# Mutational analysis of a minibinder designed against a MarR family regulator

The target is a MarR family transcriptional regulator from Streptomycetaceae, or possibly one domain of it.

Target sequence: MTDVSTSQSGTTAPDQRPIALVAWHATEAILRHSQAALAVIDLTQPQWWALNNIIRAKHGLTREEIRDLDVPYGMGTEVMAHAADALAHRGWLVAGADGRLTFTNQGRAGLATAKEHMARVRAEVVGDITEEEYAAAVSVLQRVTDNLA

The site is largely helical and draws on two segments of the target, roughly W48 to K58 and T102 to K115. The binder is a 92-residue minibinder.

Starting sequence: MKLEDYKEKLKKLLKREYGIDSFDAFPDFDPYPGYEAELLPQLSKDGEDVNINVFLPDKKKVKGLEENNAEELYEILKDELKEAVEEYLEEN

Modelled complex:
């Protein structure tokens, strides 16, 4: 007994897809896009995450602290340490006397260039989504996470 | 004050007060509010890197200051850079 009455804009039903499925597909699309964009500038996703975590540490991070970073998808701890090693090998990071990895000027210049590139990528991800819409989506997902902690 | 103007003032100040030989900075004005704005300074002194990190208030607030009150932004950046440079030089 299906009601097939035709109607105008008033019959538009909200999307009934499960939030988990939608979030999964969005994450997959974003990561695929990000990885491809990072490859253009000779970076890997783990290297990108390592750069962004190390730059935020006032005195840098030890290799052990890098290994223990909380990164998406529960990646293996050695992936992040290997990423930091690669960045050090290319001269973007340097170990201080206390073993903490900090940025060199070359690394800061490289990170600045990467941030400009990735800002364009982020703009492609966001499109015409407003700041308020973005913040609301993040808030909802955070609340779901908090409800289940 | 324009973005280049405050950079030039900071460059002159850092050279005068600390002997910093070069300065370039890449502020991150990403449009998402709530995150700190990163000033990625490239400093050297006597041919050696001066490795510091500088973070600024909320990105949206920083962008607003740049557009509407660059003198206040300059003072904030000056204070943050001086503190970071002095701490670095004391430790290294």
């Amino acid at each position: 007994m299906t009601d097939v009455s035709t109607s105008q804009s008033g019959t538009t039903a909200p999307d009934q897809r499960p939030i988990a499925l939608v979030a999964w597909h969005a994450t997959e699309a974003i990561l695929r896009h990000s990885q491809a964009a990072l490859a253009v500038i000779d970076l890997t996703q783990p290297q990108w995450w390592a750069l962004n975590n190390i730059i935020r540490a006032k005195h840098g991070l030890t290799r052990e602290e890098i290994r223990d970073l909380d990164v998406p998808y529960g990646m293996g701890t050695e992936v992040m340490a290997h990423a930091a090693d690669a960045l050090a090998h290319r001269g973007w990071l340097v170990a201080g006397a206390d073993g903490r990895l900090t940025f060199t000027n070359q690394g800061r210049a490289g990170l600045a260039t990467a941030k400009e590139h990735m800002a364009r990528v982020r703009a492609e991800v966001v499109g015409d989504i407003t700041e308020e819409e973005y913040a609301a989506a993040v808030s909802v997902l955070q609340r779901v996470t908090d409800n289940l902690a | 004050m324009k973005l280049e103007d405050y950079k030039e003032k900071l460059k002159k100040l850092l050279k005068r007060e600390y002997g910093i030989d070069s300065f370039d900075a890449f502020p991150d004005f990403d449009p998402y509010p709530g995150y700190e704005a990163e000033l990625l300074p490239q400093l050297s002194k006597d041919g050696e890197d001066v490795n510091i990190n500088v973070f600024l208030p909320d990105k949206k607030k920083v962008k607003g200051l740049e557009e509407n009150n660059a003198e206040e932004l300059y003072e904030i950046l000056k204070d943050e850079l001086k503190e970071a440079v002095e701490e670095y030089l004391e430790e290294n």

All structures and outcomes described here are computational predictions, and none has been measured experimentally. Mutations always refer to the binder, and each mutant is built on and compared with the current lead, the best design up to that point.

## 1. E38D and F55G

The E38D/F55G mutant is predicted to bind worse than the starting design. It shortens an acidic side chain in the second strand and removes an aromatic ring from a loop. Neither design docks reliably, so contacts cannot explain the difference.

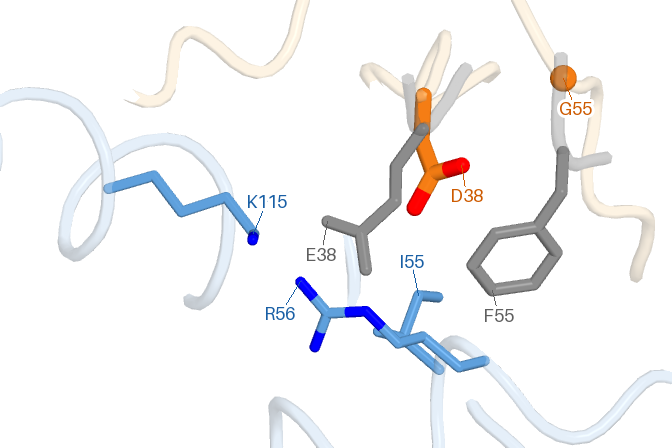
E38D and F55G near target I55, R56 and K115, with old side chains in gray, new ones in orange and target residues in blue. Dashes in these pictures mark polar contacts in a single prediction; the discussion ignores those that don't recur across predictions.

## 2. I52D and E91L

Together, I52D and E91L are predicted to be deleterious. A hydrophobic loop residue becomes acidic, and the third helix loses a charge. The binder's placement remains too uncertain to interpret.

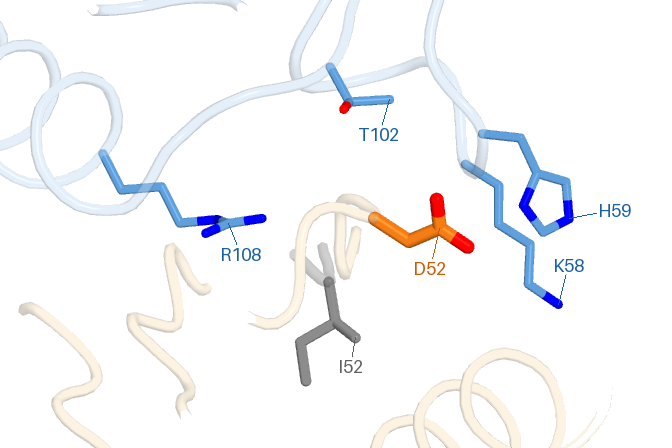
I52D with target K58, H59, T102 and R108.

## 3. P41Q, Q42L and L43Y

The combination of P41Q, Q42L and L43Y is computed to be unfavorable. Changing these consecutive second-strand residues produces no well-defined binding mode, and the starting design remains the current lead.

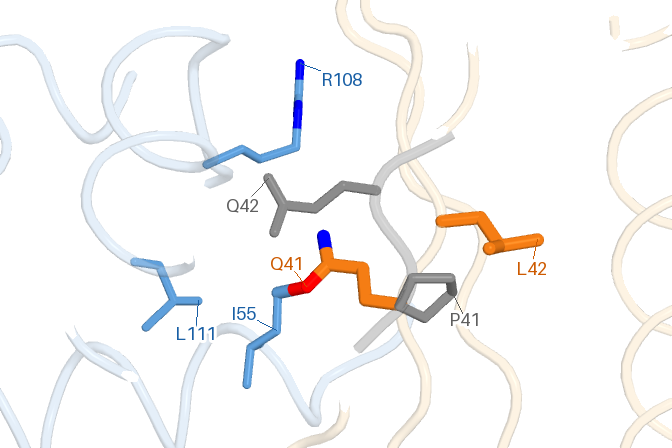
P41Q and Q42L in superposed binders, beside target I55, R108 and L111.

## 4. L40I and Q42M

With L40I and Q42M, the modelled interaction gets stronger. The binder now adopts a credible pose, with its second strand against a target helix. I40 rests on target R108, L111 and K115, while M42 lies against target N105, R108 and A109.

Branched isoleucine suits a strand, and flexible methionine can cover both alanine and the aliphatic stem of arginine. Either feature could contribute, and both mutations are carried forward.

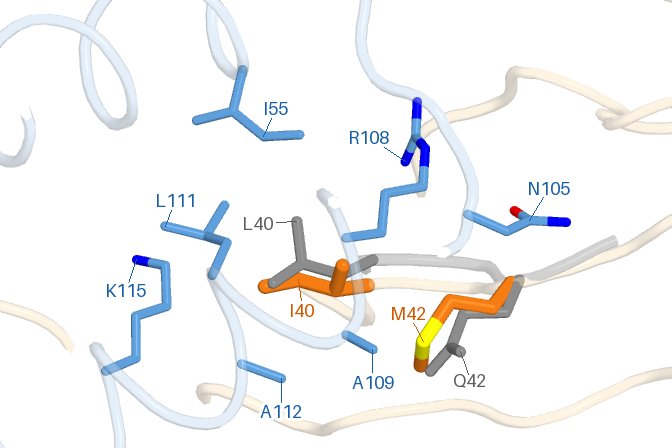
L40I and Q42M among target N105, R108, A109, L111 and K115.

## 5. Y32D and E38I

The Y32D/E38I mutant is predicted to bind far worse. In the current lead, loop residue Y32 leans on target R122, and E38 forms a salt bridge with target K115. The mutant has no dependable pose. Losing that salt bridge may matter in this background, but the two mutations cannot be assessed separately.

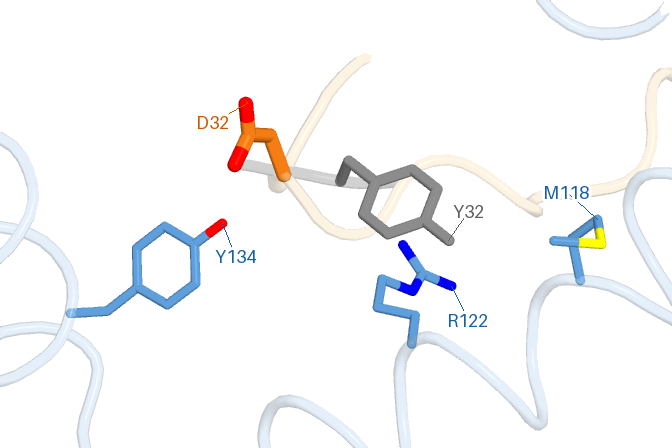
Y32D overlaid on the earlier pose, with target M118, R122 and Y134.

## 6. P27F and Y32D

Pairing P27F with Y32D is predicted to be beneficial. D32 keeps the packing that tyrosine had against target R122 and adds a salt bridge to it. Position 27, in the first strand, makes no persistent target contact before or after, and binder D49 loses its contact with target T104.

The new charge pair is a plausible source of the gain, although replacing proline could also relax the strand. Y32D is evidently tolerable in some combinations, and this mutant becomes the current lead.

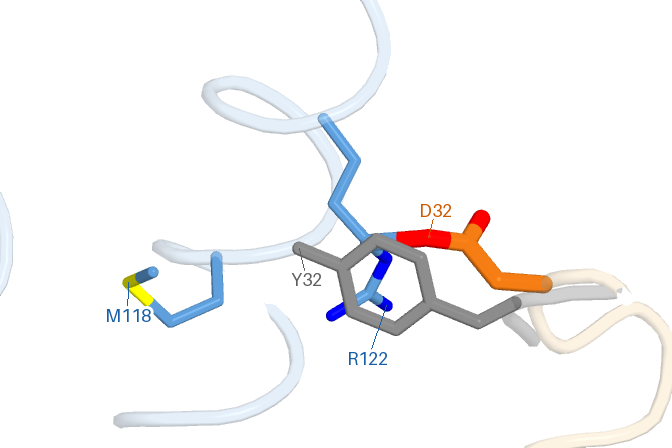
Y32D beside target M118 and R122.

## 7. P41Y and M42N

P41Y with M42N is predicted to be very harmful. Beforehand, P41 only grazes target N105 and R108, whereas M42 covers target R108 and A109. Afterward, the binder cannot be placed reliably. Short, polar asparagine is probably a poor substitute on this patch, and a bulky tyrosine in place of proline may also disturb the strand.

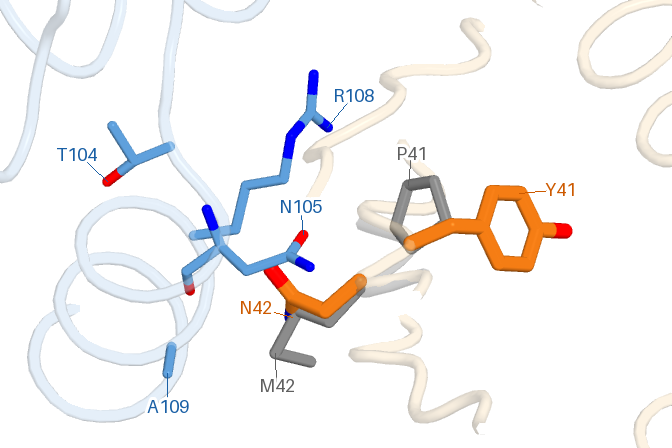
P41Y and M42N overlaid on the earlier pose, with target T104, N105, R108 and A109.

## 8. I40N and D49Y

The modelled interaction gets much weaker with I40N and D49Y, and no well-defined pose remains. In the current lead, I40 contacts target R108, L111 and K115, and loop residue D49 hydrogen-bonds to both the backbone and side chain of target N105. The mutant makes a nonpolar contact polar and swaps a compact hydrogen-bond acceptor for a large ring. Either change could account for the loss.

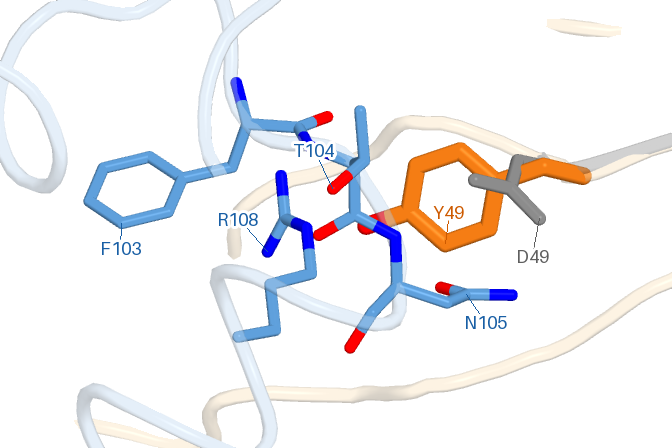
D49Y overlaid on the earlier pose, with target F103, T104, N105 and R108.

## 9. F26W and I40E

The F26W/I40E pair is computed to be strongly unfavorable. F26, in the first strand, ordinarily sits against target A112, K115 and E116, on the same helix that I40 touches. The mutant's docking is uncertain. Glutamate might seem suited to target R108 and K115, but burying a charge beside target L111 is probably costly. Tryptophan may also be too large for its position.

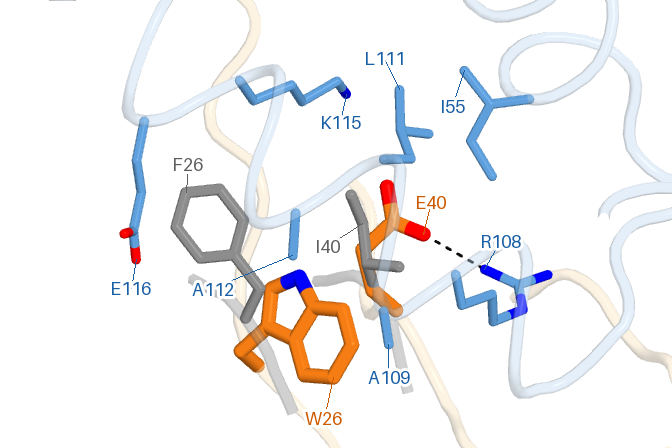
F26W and I40E with target R108, L111, A112, K115 and E116.

## 10. F26S and I40V

The F26S/I40V mutant is predicted to bind worse. It still docks, but each smaller side chain reaches less of the target. S26 retains target A112 and loses K115 and E116, while V40 retains target R108 and loses L111 and K115. This suggests that nonpolar bulk matters at one or both positions, and the current lead keeps F26 and I40.

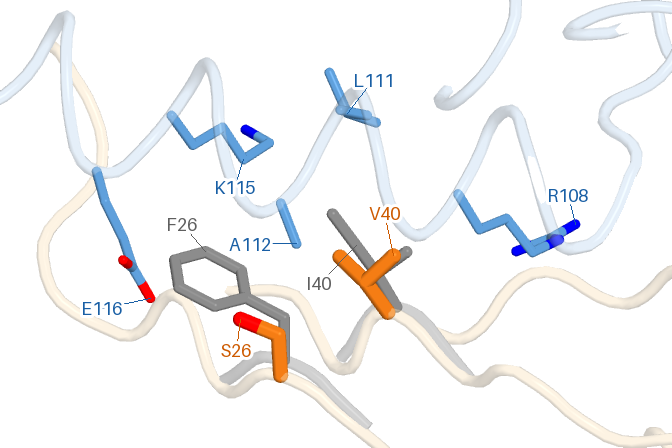
F26S and I40V facing target R108, L111, A112, K115 and E116.

## 11. A37P, E38I and I52V

Introducing A37P, E38I and I52V is predicted to be helpful. E38 had formed salt bridges with target R56 and K115, whereas I38 merely brushes target I55 and R56. Loop position 37 still has no stable target contact, and V52 preserves the backbone hydrogen bond to target R108.

Elsewhere, binder E36 gains a backbone hydrogen bond to target R56, binder I40 reaches target I55, and binder S44 hydrogen-bonds to target N105. Binder N53 loses its bond to the backbone of target A57. The benefit may therefore come from a small resettling of the interface, perhaps aided by proline stiffening the loop. The E38 salt bridges are dispensable here, and all three mutations are retained.

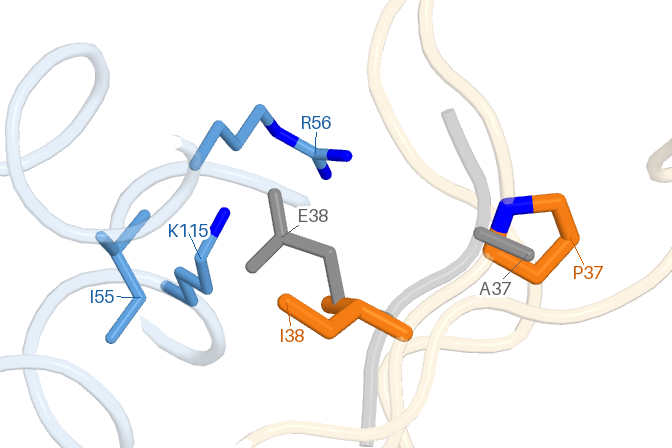
A37P and E38I near target I55, R56 and K115.

## 12. D32Y, P33I and F55Y

The loop mutations D32Y, P33I and F55Y are jointly predicted to be deleterious. Y32 gives up the salt bridge with target R122 and lies against target V126 and E131, while position 33 shifts from target Y134 to R122. Y55 keeps phenylalanine's contact with target R56, adds target K58, and hydrogen-bonds to the target backbone at I55 and K58. Binder K63 also pairs with target E131.

These additions may fail to repay the lost charge pair or the lost rigidity of proline. New contacts alone do not ensure a better design.

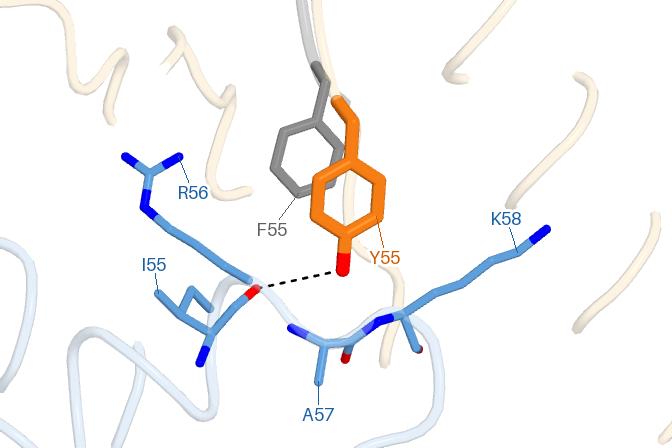
F55Y alongside target I55, R56, A57 and K58.

## 13. K9L and K11R

K9L and K11R together are predicted to be neutral. Both positions lie in the first helix and make no lasting target contact in either form, which is consistent with the outcome. The current lead is unchanged.

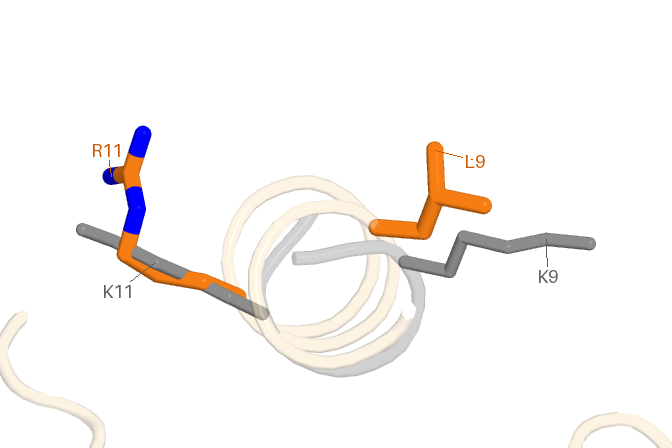
K9L and K11R, with no target residue near enough to be drawn.

## 14. D28W and I38Q

The D28W/I38Q mutant is predicted to bind better. D28, in the first strand, had formed a salt bridge with target K115. W28 instead spans target W48, N52, I55, L111 and K115, joining both segments of the site. Q38 replaces isoleucine's glancing contacts with a hydrogen bond to the backbone of target I55.

Binder F26 exchanges target E116 for R108 and L111, and binder D30 gains a salt bridge with target R56. The pairing of binder D32 with target R122 is lost, as is the contact of binder P33 with target Y134. Burial of the broad indole ring plausibly outweighs these losses, although Q38 may share the credit. Both mutations enter the current lead.

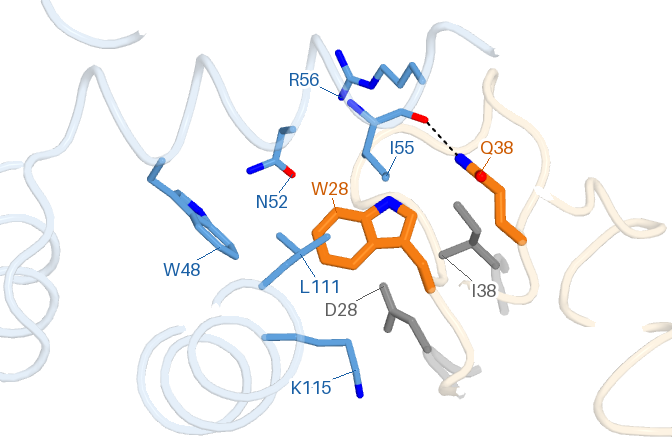
D28W and I38Q with target W48, N52, I55, R56, L111 and K115.

## 15. W28D, S44T and K60E

With W28D, S44T and K60E, the modelled interaction gets weaker. D28 recovers its salt bridge with target K115 but forfeits tryptophan's wider packing. Nearby contacts also revert: binder F26 returns from target R108 and L111 to E116, binder D32 rejoins target R122, and binder D30 loses its bridge to target R56.

T44 preserves the hydrogen bond to target N105. In the second helix, where K60 had no regular partner, E60 approaches the like charge of target E131. The result supports a role for W28, though this repulsion may contribute.

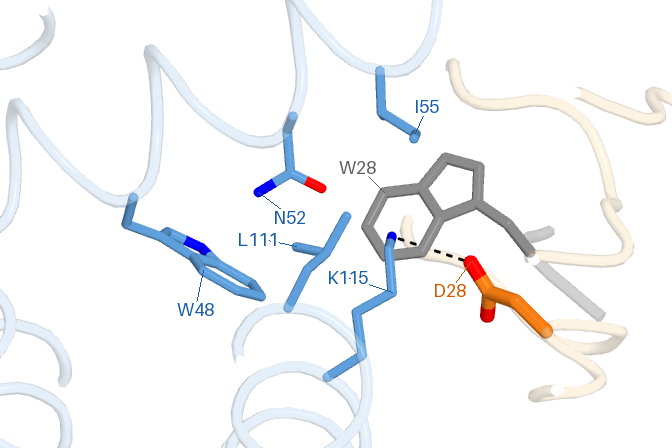
W28D with target W48, N52, I55, L111 and K115.

## 16. W28Y and M42Q

Combining W28Y and M42Q is computed to be unfavorable. Y28 hydrogen-bonds to target N52 and still touches target I55 and K115, but no longer reaches W48 or L111. Q42 keeps target R108 and loses A109, and binder F26 loses target R108. Both replacements are more polar, and the new hydrogen bond apparently does not compensate for the reduced packing.

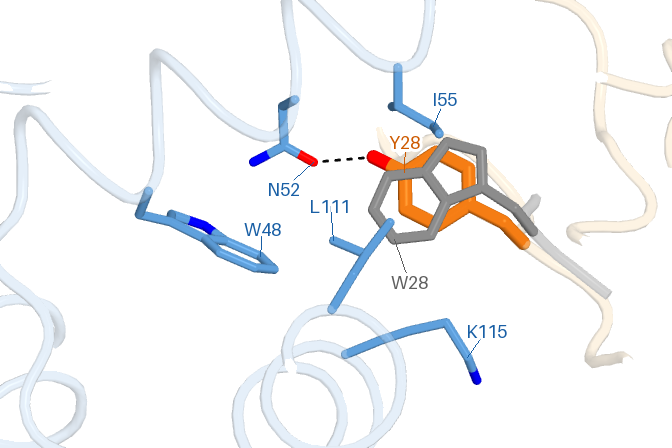
W28Y with target W48, N52, I55, L111 and K115.

## Final design and preferences of the target

The best design is mutant 14, which is predicted to bind far better than the starting design and has a well-defined modelled interface. It carries P27F, D28W, Y32D, A37P, E38Q, L40I, Q42M and I52V.

Final sequence: MKLEDYKEKLKKLLKREYGIDSFDAFFWFDPDPGYEPQLIPMLSKDGEDVNVNVFLPDKKKVKGLEENNAEELYEILKDELKEAVEEYLEEN

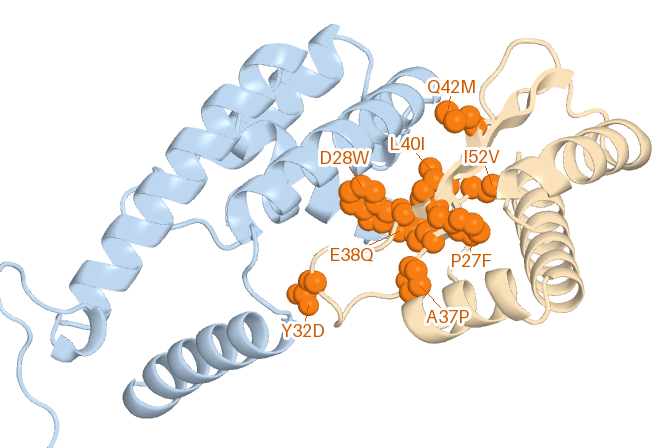
The whole final complex, with the target in pale blue, the binder in pale orange and side chains that differ from the start as orange spheres.

The predictions favor a nonpolar face on the binder's two strands, covering target W48, I55, A109, L111 and A112 and lying against R108 and K115. This calls for a large aromatic at binder position 28, preferably tryptophan, with phenylalanine at 26, isoleucine at 40 and methionine at 42. Because every mutant combines changes, these individual preferences are inferences.

Around that face, the favored design places polar partners. Binder D30 pairs with target R56, binder Q38 and N53 hydrogen-bond to the backbone of target I55, and binder S44 and D49 engage target N105. The binder backbone at 41, 43 and 52 adds hydrogen bonds to target R108 or N105.

The predictions disfavor smaller, more polar or charged side chains at binder positions 26, 28, 40 and 42, even where a basic target residue is close. More tentatively, they argue against a bulky ring at binder position 49 and an acidic residue near target E131. At the center of this site, they favor broad nonpolar packing over an additional salt bridge or hydrogen bond.